The target was the core-binding domain of the tyrosine recombinase XerA from Pyrococcus furiosus: TLRSEVLEEFATYLELEGKSKNTIRMYTYFLSKFLEEGYSPTARDALRFLAKLRAKGYSIRSINLVVQALKAYFKFEG

The starting binder was a 117-residue nanobody: QLQLVESGGGLVQAGGSMRLSCAASGSIRRYLIGWHRQAPGKQRELVAAIIRHVTKYDDSVKGRFTISRDNTKNTVYLQMNSLKVEDTAVYYCARHVLYGGGSLYYWGQGTQVTVSS

A model of the two together, with the target as the first chain:
């Protein structure tokens, strides 16, 4: 699907950027959840996603990791 | 399915330059596109790759070859300078997908580059 293709291309981008295997796995996981919610690569949707994760009990540390993943995705999208 | 067509190959003397083109049937903005080459009797090898602003080169071509992209024309270029006889090969462009424990490539038909001494 188009979503599956985006995740594969993003993972490939992260590998070419020199990210570790664990970082790639974690970033692609959170991007998949972001896309499943139907969000677009906008600051508004990023904030909505982060708020949803905080409501589910995610720690500040986890939220910071998701911020990094979304920043990488937004850069990938250009 | 995305189609890729290579062009620009031919005969060139050592020390010369040549530019290869990889024309795509659709948008390549997000994709990793790579140039590979295969000399007679040898394995196909990656020469250069590009995704967004990020490039990667095989050590044997670094400083001599430049990969670039024009998203408005859906085309990836390989500028080859200071060509050597060892660069003689069929050059293929490919869309690369790396995930799930393996690499998948969607290949063009290739274009011959022959470097004479």
């Amino acid at each position: 699907t188009l979503r599956s293709e985006v995740l594969e291309e993003f993972a490939t981008y992260l590998e070419l950027e020199g990210k570790s295997k664990n970082t790639i796995r974690m970033y692609t996981y959170f991007l998949s959840k972001f896309l499943e919610e139907g969000y677009s690569p906008t600051a508004r949707d990023a904030l909505r996603f982060l708020a949803k994760l905080r409501a589910k009990g995610y720690s500040i540390r986890s939220i910071n990791l998701v911020v990094q993943a979304l920043k990488a995705y937004f850069k990938f999208e250009g | 399915q995305l189609q890729l067509v290579e062009s620009g190959g031919g005969l060139v003397q050592a020390g010369g330059s040549m530019r290869l083109s990889c024309a795509a049937s659709g948008s390549i903005r997000r994709y990793l596109i790579g140039w590979h080459r295969q000399a007679p009797g040898k394995q196909r090898e990656l020469v250069a790759a590009i995704i967004r602003h990020v490039t990667k080169y095989d050590d044997s071509v670094k400083g001599r070859f430049t990969i670039s992209r024009d998203n408005t024309k859906n085309t990836v270029y390989l500028q080859m300078n200071s060509l050597k006889v060892e660069d003689t090969a069929v050059y293929y462009c490919a869309r690369h997908v790396l995930y799930g424990g393996g690499s998948l490539y969607y290949w063009g038909q290739g274009t011959q580059v022959t470097v004479s001494s």

The site was a helical surface on which the target's Thr12, Tyr13, Leu16 and Phe76 lay among the acidic Glu8, Glu9, Glu15 and Glu77. The binder's CDR1 reached Glu9, Thr12, Leu16 and Glu77, its CDR2 covered Tyr13, Leu16 and Lys75 to Glu77, and its CDR3 lay along Glu8 to Glu15. Numbering is sequential along each chain and follows no antibody scheme.

All structures and binding effects came from computation, and none was measured. Each variant carried swaps in the binder and was compared with the template, the best design up to that point.

The first variant combined R52Y and L98E, a probable impairment of binding. In CDR2, Arg52 had hydrogen-bonded to the backbone of the target's Phe76 and Glu77, while Leu98 of CDR3 had rested against the target's Thr12 and Glu15. The variant could not be placed reliably, but losing a positive charge and adding a negative one plausibly suited this acidic surface poorly.

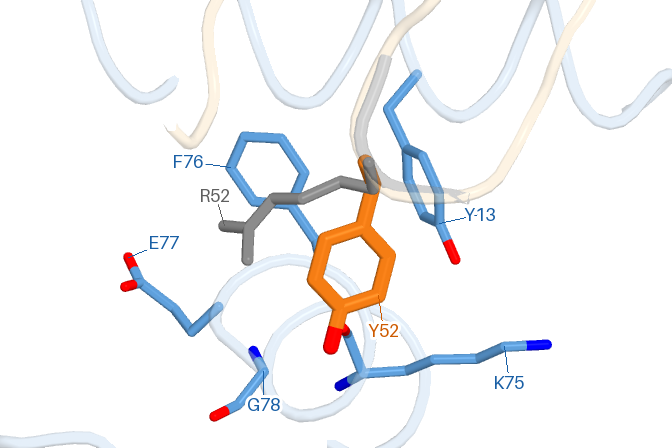
R52Y laid onto the template's pose, with the old side chain gray, the new one orange and target residues, including Phe76 and Glu77, blue. The close-ups each come from a single predicted structure, whose polar contacts are dashed; some don't hold up in repeat predictions, and the text doesn't count them.

The binder carrying R52W and L98R was predicted to underperform the template. It preserved the net charge yet gave no dependable pose. Tryptophan may have failed to replace the arginine's hydrogen bonds to the target backbone, although the two swaps could not be judged separately.

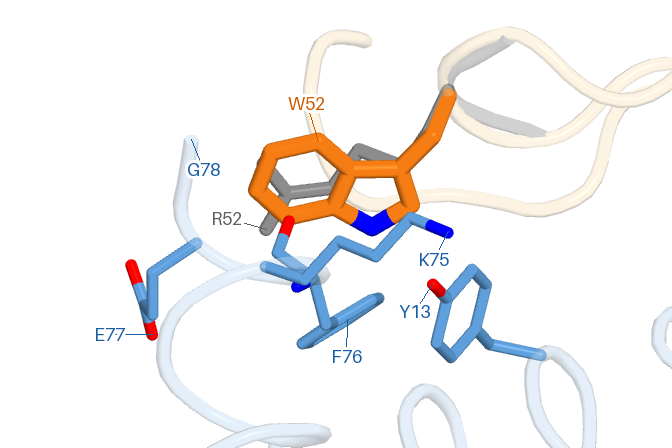
R52W laid onto the template's pose, beside the target's Phe76 and Glu77.

In a word, the prediction for V54I was better. Val54 of CDR2 had touched only the target's Tyr13, whereas isoleucine, one carbon larger, also reached Phe76 and presumably filled this aromatic patch more completely. Elsewhere, the binder's His96 met the target's Thr12, and its Ser103 hydrogen-bonded to Glu15. This variant became the template.

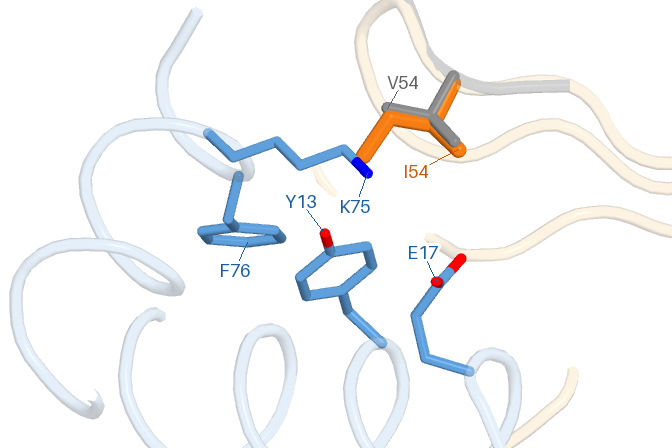
V54I near the target's Tyr13 and Phe76, with the old binder laid onto the new pose.

The modelled effect of L32G, I54N and K56H was to weaken the interaction greatly. The binder's Leu32 had contacted the target's Thr12, Ile54 had covered Tyr13 and Phe76, and Lys56 had bonded to the backbone of Leu16. No trustworthy pose emerged, but stripping nonpolar surface from two contacts was a likely cost.

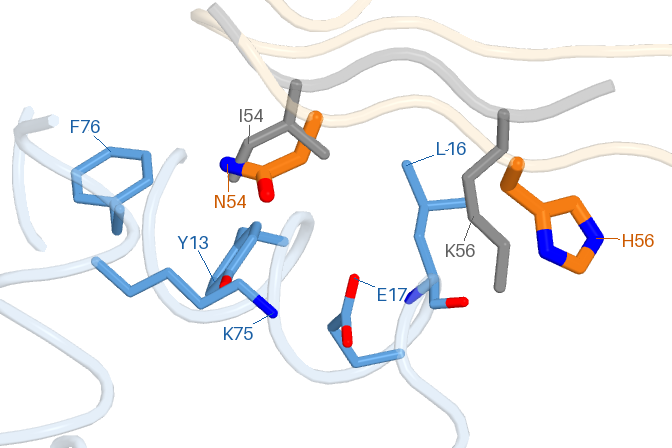
I54N and K56H with the target's Tyr13, Leu16 and Phe76.

Together, L98Y, Y99T and S103L in CDR3 were a probable improvement. In the template, Leu98 touched only the target's Ala11; tyrosine extended over Thr12, Glu15 and Ile24 as well, with a backbone hydrogen bond to Thr12. Thr99 hydrogen-bonded to the target's Glu8, where Tyr99 had lacked a steady partner, and Leu103 exchanged a hydrogen bond to Glu15 for packing. These gains apparently outweighed losses elsewhere, including a salt bridge from the binder's Arg52 to Glu9. All three swaps were carried forward.

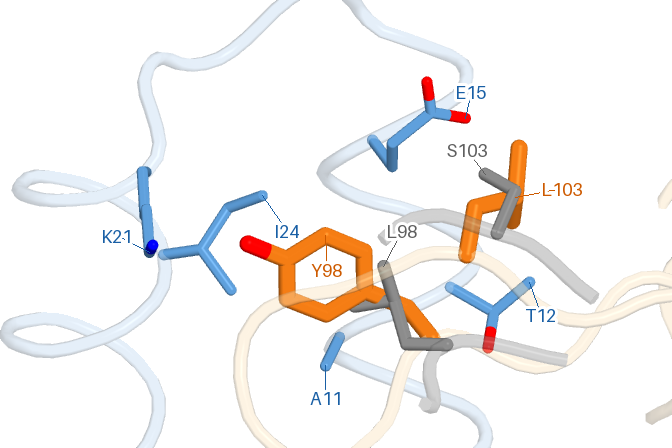
L98Y and S103L with the target's Ala11, Thr12, Glu15 and Ile24.

With R30S, I51R and G101L, the binder was predicted to fall far short of the template. Its Arg30 had paired with the target's Glu77, Ile51 had sat against Tyr13 and Phe76, and Gly101 had only grazed Lys21. Forcing a charge into the aromatic patch may have been costly, though the new contacts could not be established.

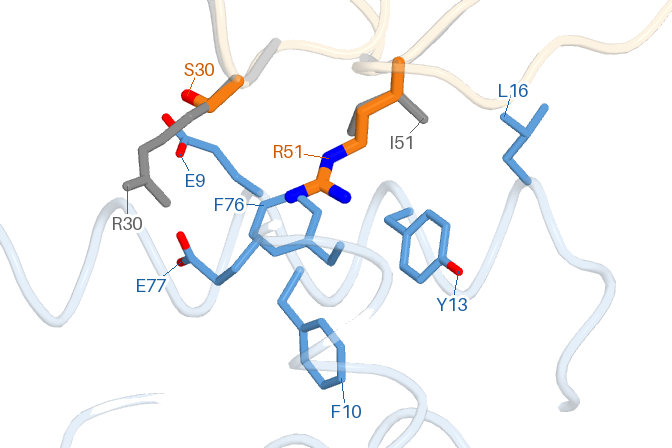
I51R and R30S laid onto the template's pose, near the target's Glu9, Tyr13, Phe76 and Glu77.

The computed verdict on L32I, Y98R and L103M was much worse. The swaps altered the binder's contacts with Thr12, Leu16 and Glu15 and removed the ring that reached Ile24. Y98R was the most drastic chemically, but without a reliable pose or separate swaps its share remained uncertain.

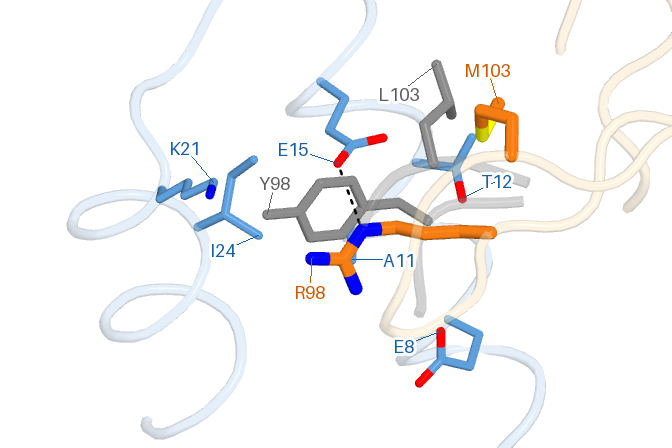
Y98R and L103M with the target's Thr12, Glu15 and Ile24.

The pair Y31D and G102E was expected to strengthen the interaction. Tyr31 of CDR1 had leaned on the target's Glu9, whereas neither Asp31 nor Glu102 of CDR3 made steady contact. The binder's Arg52, however, regained its salt bridge with Glu9, perhaps because removing the ring made room. Both swaps entered the template.

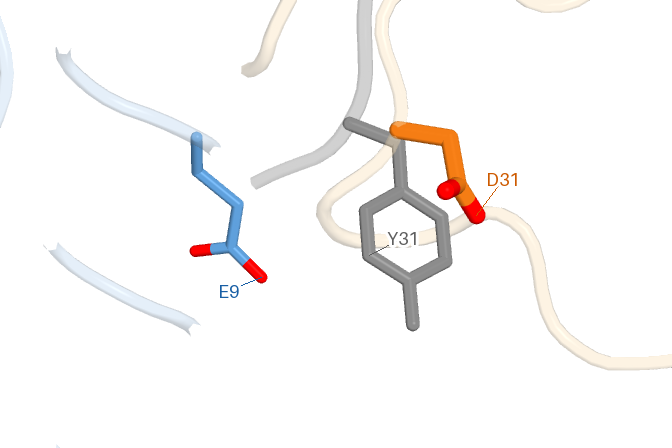
Y31D beside the target's Glu9.

V97R with Y98E was a probable impairment, and a large one. The binder's Arg97 formed a salt bridge with the target's Glu8, where valine had simply packed. Glu98, however, lost the tyrosine's packing against Glu15 and Ile24 and brought a like charge close to Glu15, which probably outweighed the new ion pair.

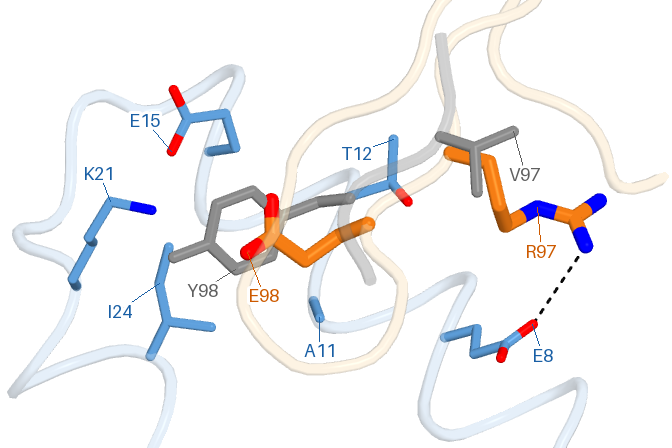
Y98E and V97R with the target's Glu8, Glu15 and Ile24.

A variant bearing I51W, R52L and G101Y was modelled as greatly underperforming the template, and its position on the target was uncertain. Leucine could not reproduce the salt bridges from the binder's Arg52 to Glu9 and Glu77, and tryptophan may have been too bulky for the place Ile51 occupied against the target's Tyr13 and Phe76.

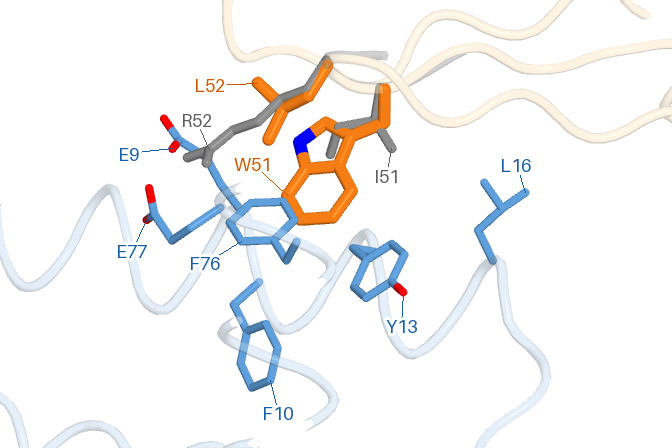
I51W and R52L laid onto the template's pose, near the target's Glu9, Tyr13, Phe76 and Glu77.

For Y98V alone, the prediction was simply worse. Valine still touched the target's Ala11, Thr12 and Glu15, but lost Ile24 and the backbone hydrogen bond to Thr12, while the binder's Val97 left Glu8. The reach of the tyrosine thus seemed to help seat the surrounding loop.

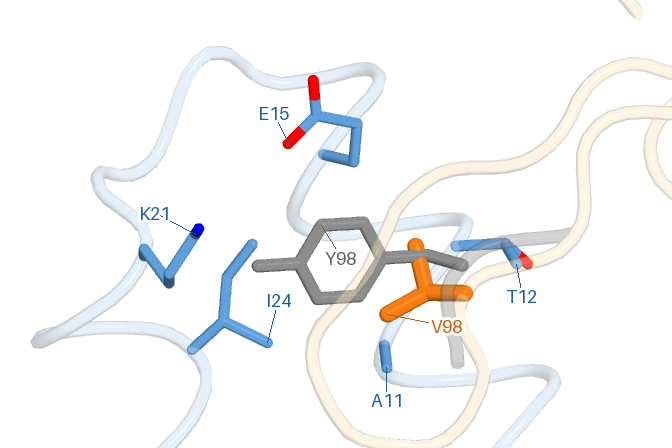
Y98V with the target's Ala11, Thr12, Glu15 and Ile24.

The net effect of R52H and L103K was to leave predicted binding about the same. The binder's His52 gave up the salt bridges to Glu9 and Glu77 but stayed against Phe76 and bonded to the backbone of Glu77. Its Lys103 added a salt bridge to the packing at Glu15, and Arg30 paired with Glu77, while Thr99 lost its bond to Glu8. Gains and losses appeared to cancel, and the template was kept.

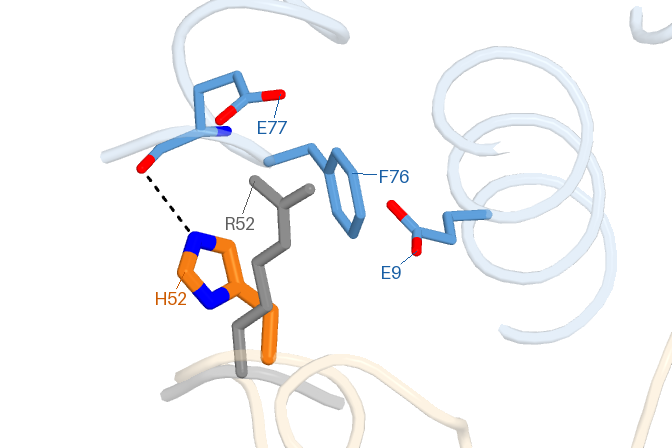
R52H with the target's Glu9, Phe76 and Glu77.

A49L, I51T and T99Q amounted to a severe predicted impairment. The binder's Ala49 had lain against the target's Leu16, Ile51 against the aromatic patch and Thr99 against Glu8. Crowding at position 49 or lost nonpolar surface at 51 could explain the result, but there was no credible pose to distinguish them.

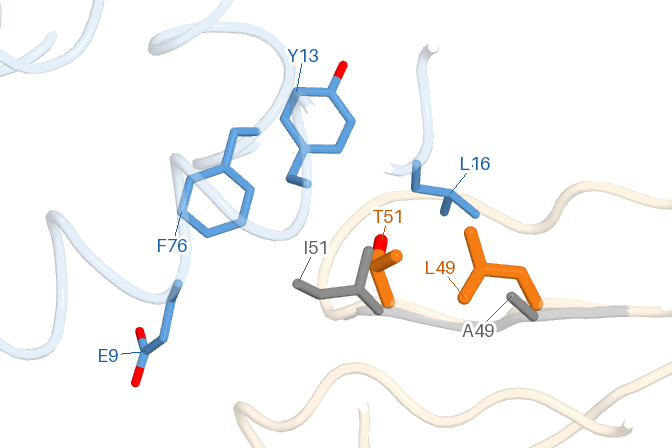
I51T and A49L laid onto the template's pose, near the target's Tyr13, Leu16 and Phe76.

The binder carrying only Y98L was computed to perform far below the template. Leucine retained just the target's Ala11, and the binder's Val97 contact and Thr99 hydrogen bond with Glu8 both disappeared. This reversion isolated the value of Tyr98 and suggested that hydrophobicity alone was insufficient there.

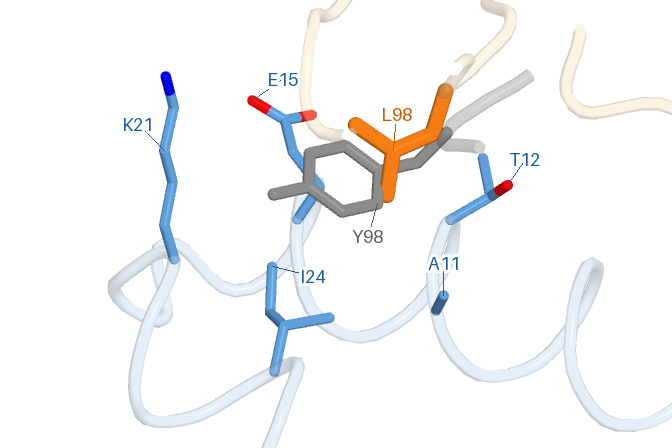
Y98L with the target's Ala11, Thr12, Glu15 and Ile24.

L103S was best summarized as neutral in the predictions. Serine replaced packing against the target's Glu15 with a hydrogen bond, and the binder's His96 bonded to the same glutamate. Polar and nonpolar contacts seemed to serve about equally here, and the template retained Leu103.

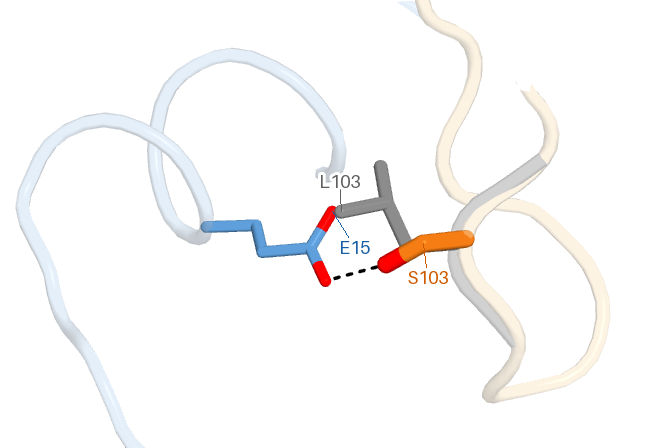
L103S beside the target's Glu15.

The expected consequence of H96S, V97I and T99R was a weaker interaction. Binder position 96 still only brushed the target's Thr12, and position 97 still lay against Glu8, while Arg99 replaced threonine's hydrogen bond and packing with a salt bridge to Glu8. These contacts did not clearly explain the decline.

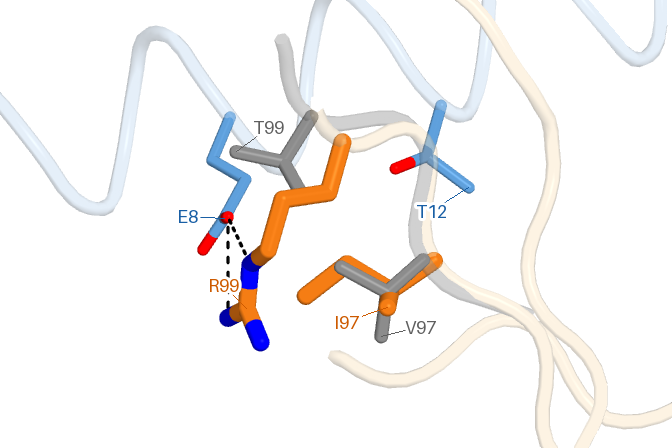
V97I and T99R with the target's Glu8 and Thr12.

Combining L32T, K56V and Y98L gave a large probable impairment. The binder's Thr32 kept its contacts and added a hydrogen bond to the target's Thr12, and Val56 remained against Leu16. Leu98 again held only Ala11 and loosened the loop at Glu8, which, given its effect alone, was probably enough to account for the loss.

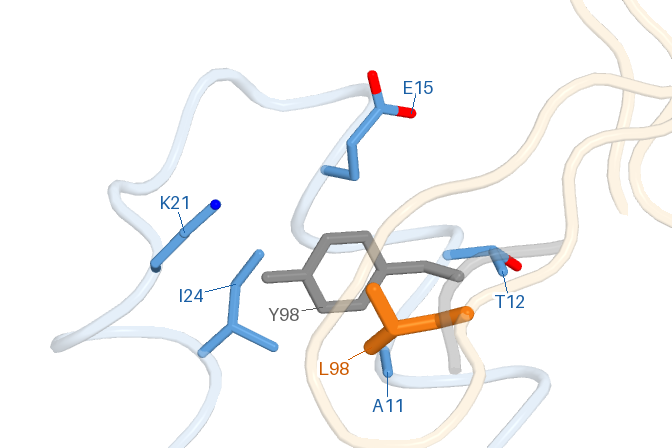
Y98L near the target's Ala11, Thr12, Glu15 and Ile24.

The variant with R52F, K56Y and G101W was predicted to trail the template by a wide margin and could not be positioned with confidence. It removed two positive charges, including the one paired with the target's Glu9 and Glu77, and put a bulky ring in place of a flexible glycine near the target's Lys21. Any of these could have contributed.

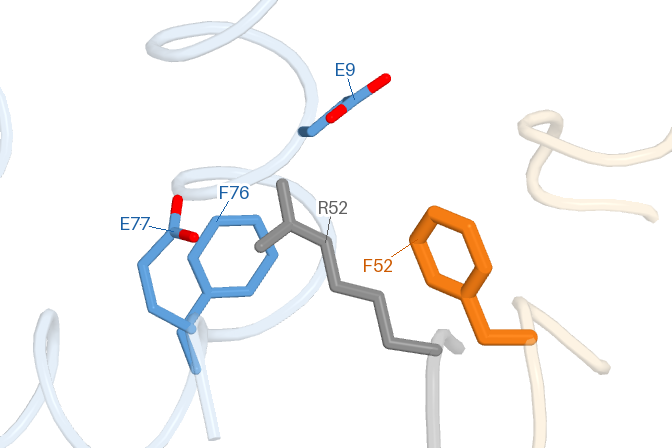
R52F with the target's Glu9, Phe76 and Glu77.

For I54T, Y98F and G101T, the computed outcome was, in short, much worse. The binder's Thr54 still touched Tyr13, Phe98 kept the tyrosine's contacts and added Lys21, and Thr101 made a backbone hydrogen bond with Lys21. Only the bond from Thr99 to the target's Glu8 was lost, so the contacts explained little of so large a drop. Greater polarity at 54, the missing hydroxyl at 98 and reduced flexibility at 101 all remained possible causes.

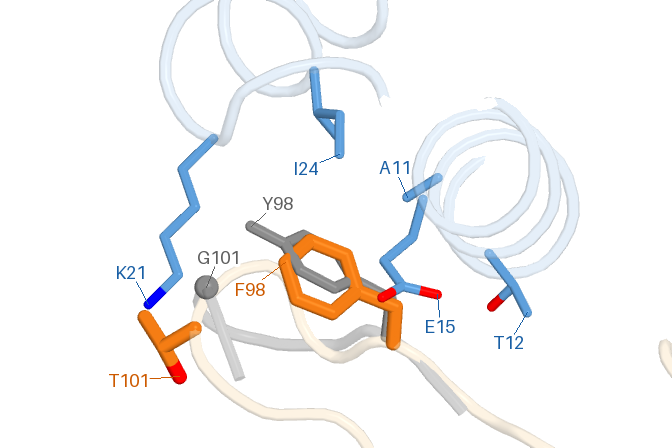
Y98F and G101T with the target's Thr12, Glu15, Lys21 and Ile24.

The best design overall carried Y31D, V54I, L98Y, Y99T, G102E and S103L. It was predicted to bind far better than the start, with moderate confidence in its modelled interface. Its sequence was: QLQLVESGGGLVQAGGSMRLSCAASGSIRRDLIGWHRQAPGKQRELVAAIIRHITKYDDSVKGRFTISRDNTKNTVYLQMNSLKVEDTAVYYCARHVYTGGELLYYWGQGTQVTVSS

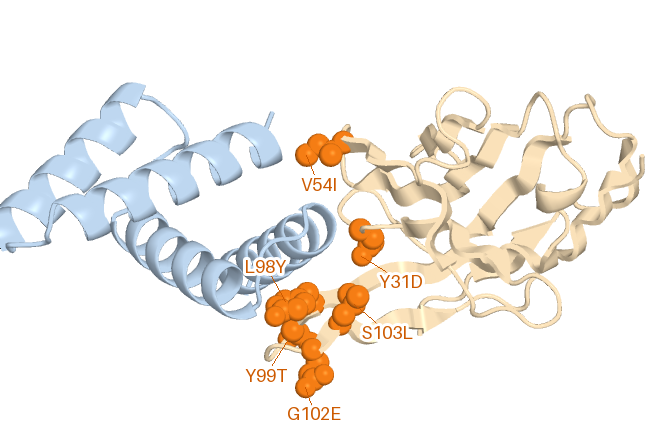
The final complex, with the target pale blue, the binder pale orange and side chains that differ from the start as orange spheres.

The predictions favored a binder with tyrosine at position 98, spanning the target's Ala11, Thr12, Glu15 and Ile24, and isoleucine at 54, beside the target's Tyr13. These preferences had the firmest support because single swaps isolated them. The favored interface also placed the binder's Ile51 against Tyr13 and Phe76, gathered Leu32, Ala49 and Lys56 around Leu16, and set Val97 and Thr99 against Glu8. Along the acidic rim, the binder's Arg30 paired with Glu5 and its Arg52 with Glu9 and Glu77. Position 103 was permissive, accepting leucine, serine or, alongside His52, lysine.

The predictions argued against aliphatic replacements for Tyr98. Less certainly, since the swaps came in combinations, they also disfavored charge at 98, polar residues at 51 or 54, hydrophobic or large aromatic residues at 52, and replacement of Gly101. An added salt bridge did not ensure better predicted binding, and on this acidic surface charge pairing appeared to be no substitute for close, well-shaped packing.